# Minibinder design against vacuolar protein-sorting-associated protein 25

Target sequence (VPS25): MAEIEWPWQYSFPPFFTLQPHSDTRAKQLSAWKSLILEYYRITKQAIIDVREIHSSPLFNNTAINRKLPSEAVLLLLEELAKSGNASPLDKTKQRWLIYWHTLEEWGEIIYNWAQENGFCGSVCTLFELTQGEDTIDQEFYGLDTEILIRALKTLETNKKAELILFDDNQGVKFF

Starting binder sequence: SERERIRRAIERILEIIEEMLEGINEIVEEYGPDELDEEIDNDLFSIYADLQEGKEALERLLRQ

The predicted pose of the binder on its target:
């Protein structure tokens, strides 16, 4: 599996302290947002749980004994949400979904695949999309089911797909 | 040739930048967040980031 290439900021101790001045903070936050999205893309993880952030090497660099404070992580999550790259799972805002493509971008990636491979007009199970033999080489292979459903809903809104959600079976029909 | 002289000059500048980066690293590694003034920490971050940007730009010139 692919390994993350840590940027120079990750080994620089001041990167883990929220910087007070706006210009420096903007560079710092931009770098953190890029790192968060790349880390989640490489590791295929879906959720940040704010109660457990320091168990992750992303926010806790033990080699330099530095941790990004929870305050900074929460700030980053709110900023990622504004750009369509995160949303909280519930009203408590303790767990957040991370989208290294926006939901609309994910929808377009999946739709283009369906169109190019002749799956329009038939029903695909959600399992076939993320775990099937036909998609093993696709970026959405292994995508979190909640993210997948939210992405497919953007296609449904644009009348490019119809979600078919039963208790035991979940599928989508592309148009 | 003139191109080779320019490339060597750029390489010397990169060496100086690396020494500056190392010097800043020594400060931020030796003095933890409780020991550095917040303004000094911010200024060192800003300087370090600018040096990294300059380093990357010079490295691009050498690849041409």
């Amino acid at each position: 599996m692919a390994e993350i290439e840590w940027p120079w900021q990750y080994s620089f101790p001041p990167f883990f302290t929220l910087q007070p001045h706006s210009d420096t903070r903007a560079k710092q936050l931009s770098a953190w947002k890029s790192l968060i999205l790349e880390y989640y893309r490489i590791t295929k993880q879906a959720i940040i749980d704010v109660r457990e952030i320091h168990s992750s090497p992303l926010f806790n660099n033990t080699a330099i004994n530095r941790k990004l404070p929870s305050e900074a992580v929460l700030l980053l999550l709110e900023e990622l949400a504004k750009s369509g790259n995160a949303s909280p799972l519930d009203k408590t805002k303790q767990r957040w979904l991370i989208y290294w493509h926006t939901l609309e971008e994910w929808g377009e990636i999946i739709y283009n695949w369906a169109q190019e491979n002749g799956f329009c007009g038939s029903v695909c199970t959600l399992f076939e999309l993320t775990q099937g033999e036909d998609t093993i080489d696709q970026e959405f292979y292994g995508l979190d089911t909640e993210i997948l459903i939210r992405a497919l809903k953007t296609l449904e809104t644009n009348k490019k797909a119809e979600l078919i959600l039963f208790d035991d079976n979940q599928g989508v029909k592309f148009f | 040739s003139e191109r080779e002289r320019i490339r060597r000059a750029i390489e010397r500048i990169l060496e100086i930048i690396e020494e500056m980066l190392e010097g800043i690293n020594e400060i931020v590694e030796e003095y933890g967040p409780d020991e550095l003034d917040e303004e000094i920490d911010n200024d060192l971050f800003s300087i370090y980031a600018d040096l990294q940007e300059g380093k990357e730009a010079l490295e691009r010139l050498l690849r041409q």

The site on VPS25 comprised a hydrophobic patch (Trp8, Phe12, Pro13, Pro14, Phe15) and a more polar rim (Gln19, Pro20, His21, Thr24, Lys27, Gln28), with Arg66 on a separate loop. The binder met it with two helices and their connecting loop. All structures and binding changes described here came from a computational model assessing predicted interfaces, not from measurement. Each mutant was made from, and compared with, the parent sequence, meaning the best design at that point.

## The hydrophobic patch and its borders

I24T/P33A changed Ile24 in binder helix 1, which lay against target Phe12, and loop residue Pro33, which met target Arg66. This mutant's predicted binding fell far short of the parent sequence's. The model could not place it confidently. A smaller, more polar threonine may have covered Phe12 poorly, or losing proline may have loosened the loop.

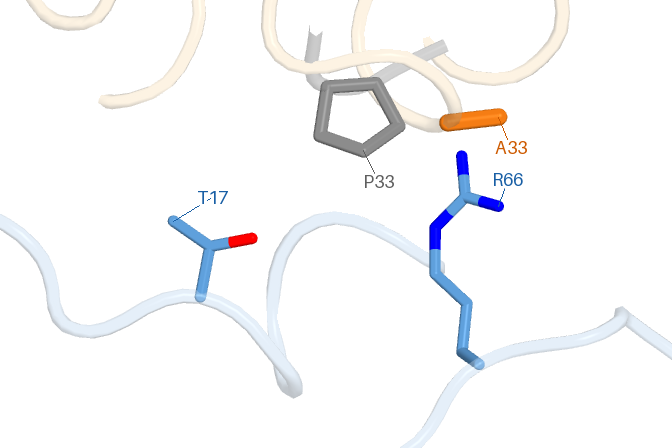
P33A, overlaid on the parent's pose, with the old side chain gray, the new one orange, and target Thr17 and Arg66 blue. These views use one predicted model apiece and draw its polar contacts as dashes; the text counts only contacts that most of the models share.

F45V/D50H altered binder helix 2, where Phe45 sat among target Phe12, Pro14, Phe15, Gln19, Thr24 and Gln28, and Asp50 formed a salt bridge with target Lys27. Under these mutations, modelled binding was much worse, with no reliable pose. Valine was probably too short to fill the ring's pocket, and histidine also removed the charge paired with Lys27.

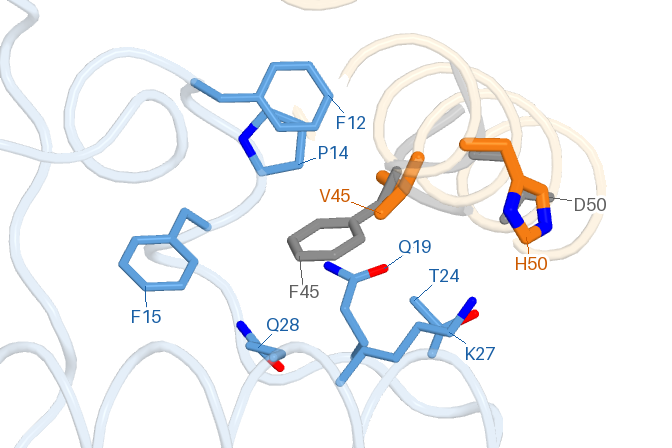
F45V/D50H with target Phe12, Pro14, Phe15, Gln19, Thr24, Lys27 and Gln28.

F45W/Y48F exchanged the same pocket residue along with binder Tyr48, which rested on target Trp8 and Phe12. Given this pair, the model expected greatly diminished binding and found no convincing arrangement. Keeping both residues aromatic was evidently insufficient: tryptophan may have been too bulky, or the tyrosine hydroxyl may have mattered.

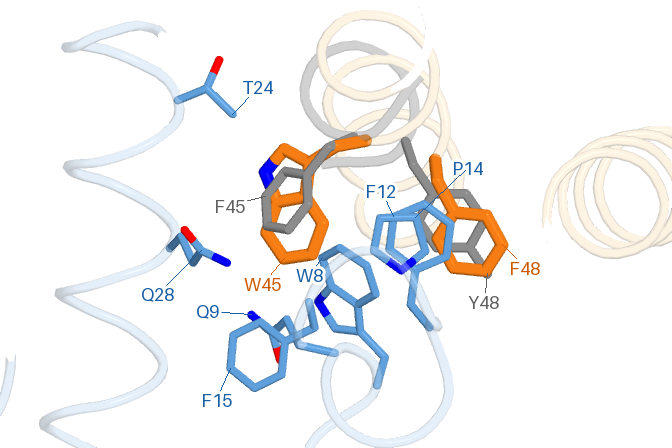
F45W/Y48F with target residues including Trp8, Phe12, Pro14 and Phe15.

D41L/E53R replaced binder Asp41, which touched target Pro14 and hydrogen-bonded to Gln19, and binder Glu53, which had no stable contact. The pair was predicted to impair binding severely, and its placement was uncertain. Leucine might have crowded Pro14, while arginine might have been repelled by target Lys27.

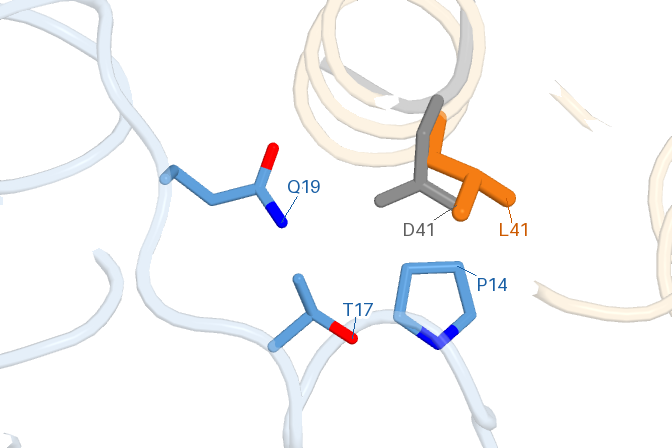
D41L with target Pro14, Thr17 and Gln19.

E29Y/Q52I changed binder Glu29, which grazed target Pro13, and binder Gln52, which leaned on target Trp8. Introduced together, they gave a badly compromised predicted affinity. There was no dependable structure to explain why, although branched isoleucine may have fitted against Trp8 less easily than flexible glutamine.

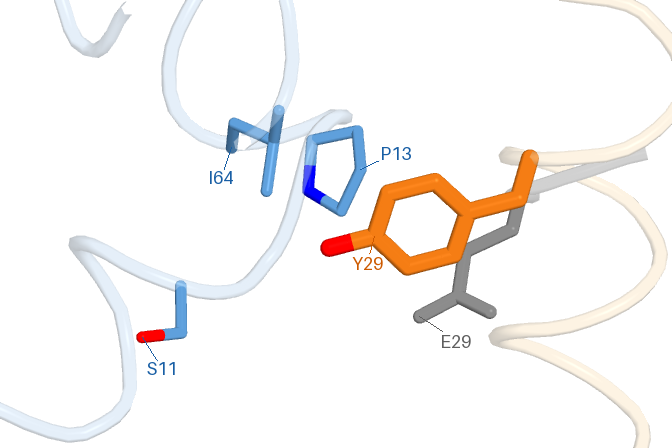
E29Y with target Ser11, Pro13 and Ile64.

V28T/A49R involved binder Val28, nestled against target Phe12, Pro13 and Pro14, and binder Ala49, which faced target Trp8. Once both were made, the modelled interaction was heavily undermined and no clear pose remained. Each put a polar group against a nonpolar surface, and arginine added considerable bulk, so either could have been responsible.

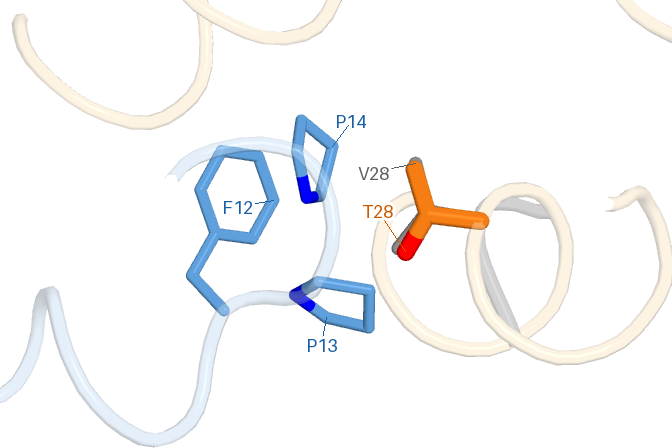
V28T with target Phe12, Pro13 and Pro14.

## Along helix 2, from target His21 to Trp8

E39P/E56V removed binder Glu39, which lay against target His21 and hydrogen-bonded to it, and binder Glu56, which skimmed target Trp8. In predicted binding, the mutant underperformed the parent sequence by a wide margin and could not be positioned reliably. Proline could not supply that hydrogen bond and may also have distorted the helix.

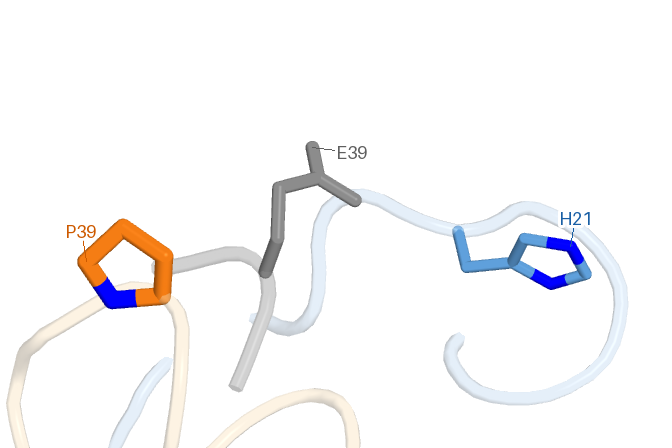
E39P with target His21.

E38M/A49L placed hydrophobic residues at binder Glu38, which contacted target Pro20, and binder Ala49, beside target Trp8. With these mutations, computed binding was far worse and the pose was unresolved. One possibility, consistent with the earlier arginine, was that position 49 had room only for a small side chain.

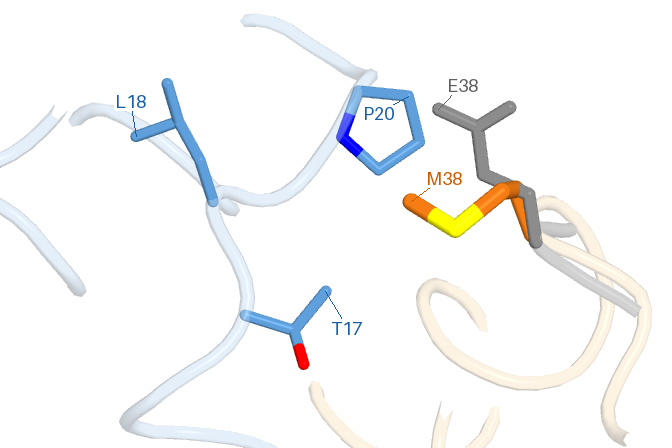
E38M with target Thr17, Leu18 and Pro20.

L44E/E53R changed binder Leu44, which only brushed target Phe12, and again the binder's Glu53, which lacked a steady partner. The model expected sharply diminished binding and offered no trustworthy complex. Lost contacts hardly explained this. A charge at position 44 may have disturbed packing between the binder's helices, or Arg53 may have been unfavorable.

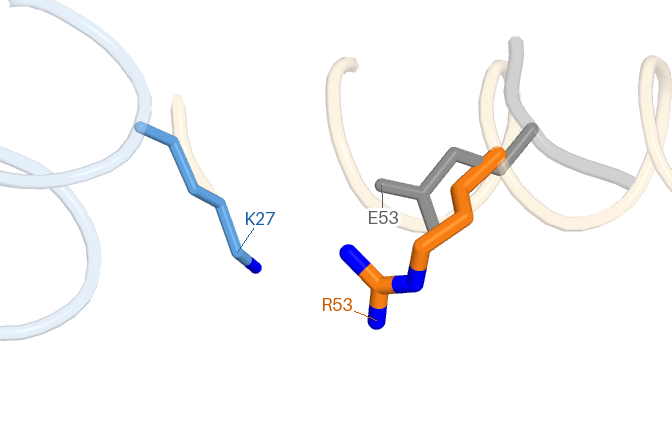
E53R with target Lys27.

E38A/Q52E revisited binder Glu38 and Gln52, which met target Pro20 and Trp8, respectively. By the model's estimate, the pair made little difference to binding, and it was not carried forward. Ala38 scarcely reached Pro20, Glu52 still lay on Trp8, and binder Asn42 gained a hydrogen bond to the backbone of target His21. Glutamate's resemblance to glutamine in shape probably preserved the Trp8 contact.

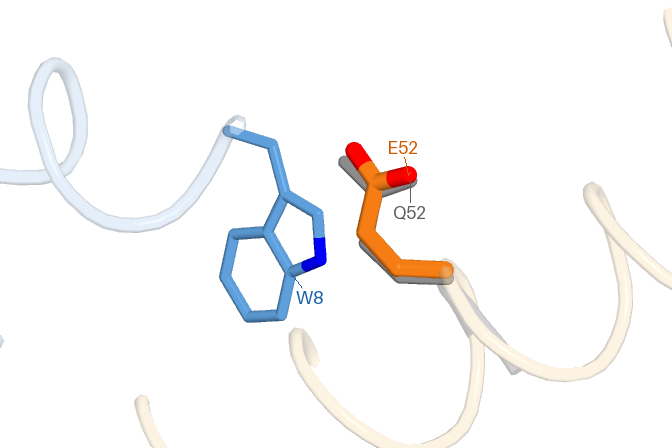
Q52E with target Trp8.

E39R/L44V reversed the charge of binder Glu39, the partner of target His21, and shortened binder Leu44, at the edge of target Phe12. Together they gave a much lower predicted affinity, without a credible pose. Arginine may have been a poor partner for histidine, or valine may have destabilized the helix. The starting design remained the parent sequence.

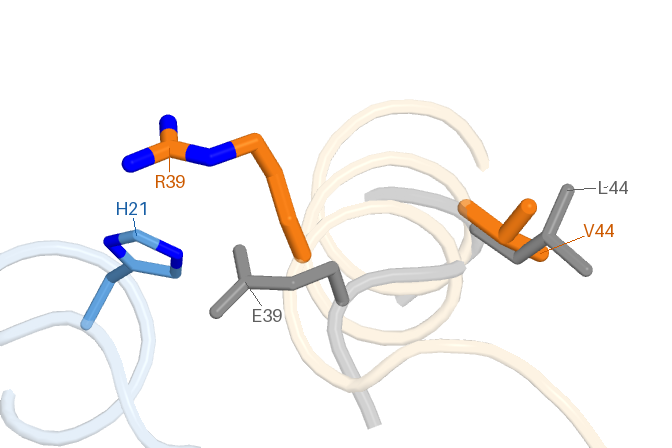
E39R/L44V with target His21.

## The central pocket and the rim

N42D/F45Y changed the binder's pocket residue Phe45 and its neighbor Asn42. The asparagine had contacted target Pro20, His21 and Thr24, hydrogen-bonding to Thr24 and, through its own backbone, to target Gln19. Once these mutations were made, the predicted interaction was strengthened, and the mutant became the parent sequence. Asp42 retained those contacts and added a hydrogen bond to the His21 backbone, while Tyr45 touched the same residues as phenylalanine had. A carboxylate is a good acceptor for a backbone NH, and the tyrosine hydroxyl may have suited the pocket's polar edge, but the two contributions could not be separated.

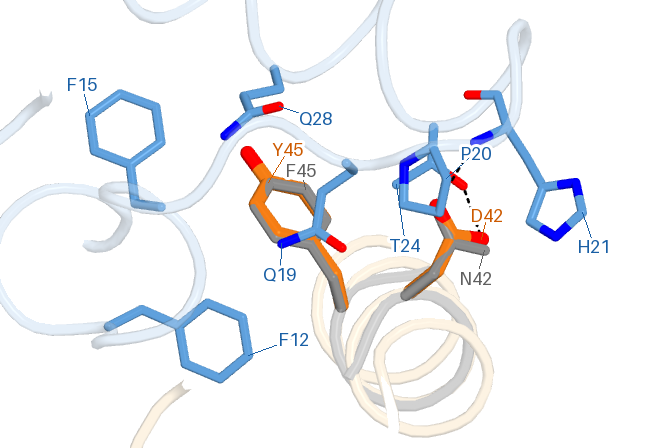
N42D/F45Y with target Phe12, Phe15, Gln19, Pro20, His21, Thr24 and Gln28.

Y45L/Q52I replaced the binder's new pocket tyrosine and its Gln52, which rested on target Trp8. This mutant's computed binding trailed the parent sequence's badly, and no firm pose emerged. Leucine probably could not reproduce the ring's broad, flat surface, although Q52I had also appeared in an earlier unfavorable pair.

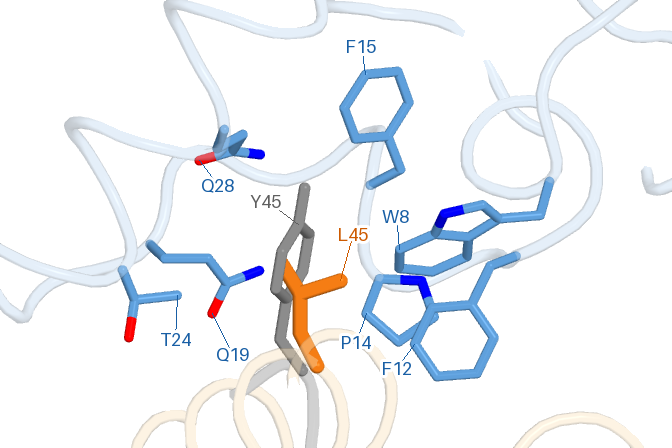
Y45L with target residues including Phe12, Pro14, Phe15 and Gln28.

## Around target Pro13, Pro14 and Arg66

P33D/E39Y changed binder Pro33, by then only lightly touching target Thr17 and Arg66, and binder Glu39, still bonded to target His21. Under this pair, predicted binding was far worse. Asp33 formed a salt bridge with Arg66, but Tyr39 made no lasting contact, and binder Ile24 came away from target Phe12. The new charge pair apparently could not offset those losses.

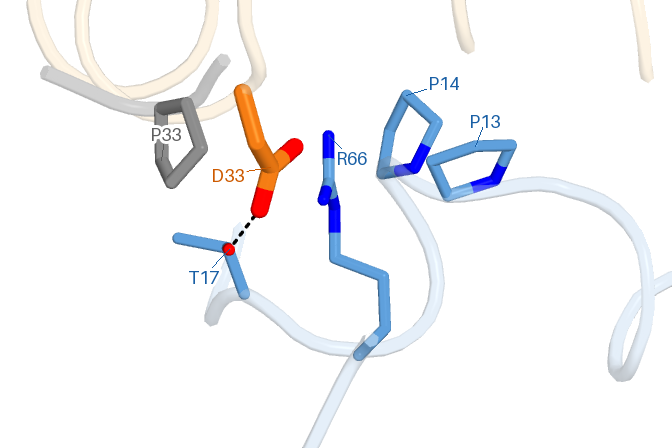
P33D with target Pro13, Pro14, Thr17 and Arg66.

V28F/E39S enlarged binder Val28, on target Phe12, Pro13 and Pro14, and shortened binder Glu39 beside target His21. Given these mutations, the model expected diminished binding. Phe28 kept the same neighbors, while Ser39 hardly reached His21. Binder Asp42 gained a hydrogen bond to that histidine, but binder Ile24 and Asp41 lost their packing against Phe12 and Pro14, respectively. The larger ring may have propped the helices away from the patch.

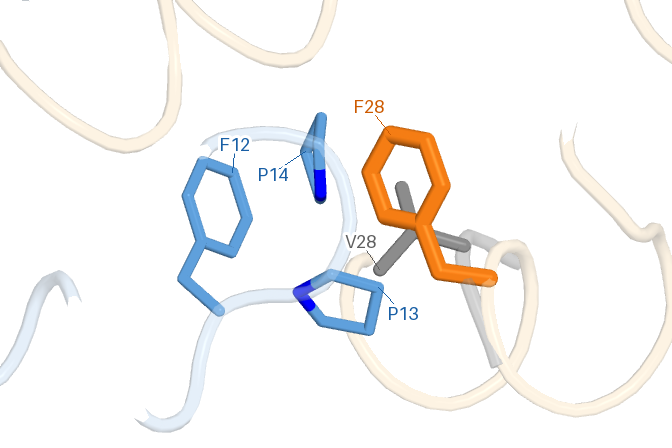
V28F with target Phe12, Pro13 and Pro14.

E29S/D41V replaced binder Glu29, at the fringe of target Pro13, and binder Asp41, which met target Pro14 and hydrogen-bonded to Gln19. The pair was predicted to improve binding and was kept. Ser29 remained marginal, and Val41 lay on Pro14 without the hydrogen bond. Binder Asp42 also lost its backbone bond to Gln19. However, binder Asn25 gained a hydrogen bond to the backbone of target Ser11, and the backbone of binder Tyr31 gained one to target Arg66. Compact, nonpolar valine may have suited the proline ring and let the binder settle differently, though neither mutation was tested alone.

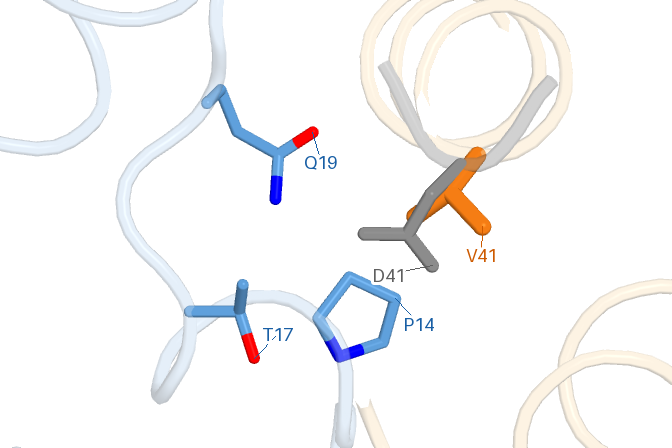
D41V with target Pro14, Thr17 and Gln19.

## The whole interface

The best design carried E29S/D41V/N42D/F45Y. Its interface was modelled confidently, and its predicted binding was far better than the starting binder's.

Final sequence: SERERIRRAIERILEIIEEMLEGINEIVSEYGPDELDEEIVDDLYSIYADLQEGKEALERLLRQ

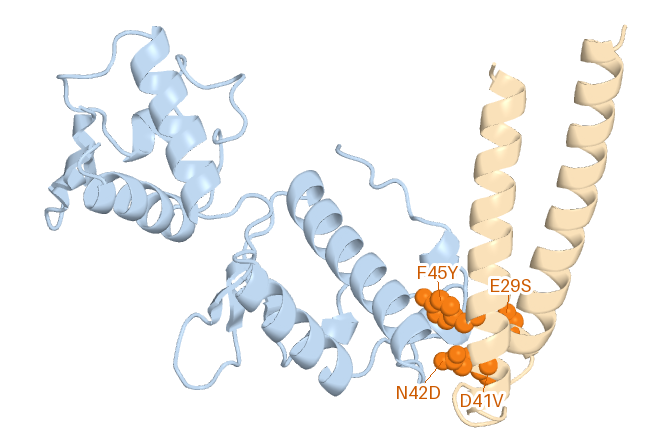
The final complex, with the target pale blue, the binder pale orange, and the side chains changed by E29S/D41V/N42D/F45Y as orange spheres.

Because mutations came in pairs, preferences at single positions remained inferences. The predictions favored tyrosine or phenylalanine at binder position 45, in the central pocket. Around it, they favored compact hydrophobic residues (binder Ile24, Val28 and Val41) over target Phe12, Pro13 and Pro14. Target Trp8 was covered by binder Tyr48, a small Ala49, and glutamine or glutamate at 52. At the rim, the model favored hydrogen-bond acceptors, with binder Glu39 engaging target His21 and binder Asp42 engaging that residue's backbone and target Thr24.

The predictions argued against mutants with aliphatic residues or tryptophan at binder position 45, bulk at 49, threonine or phenylalanine at 28, isoleucine at 52 or arginine at 53. They also disfavored every mutant that replaced binder Glu39 or Leu44.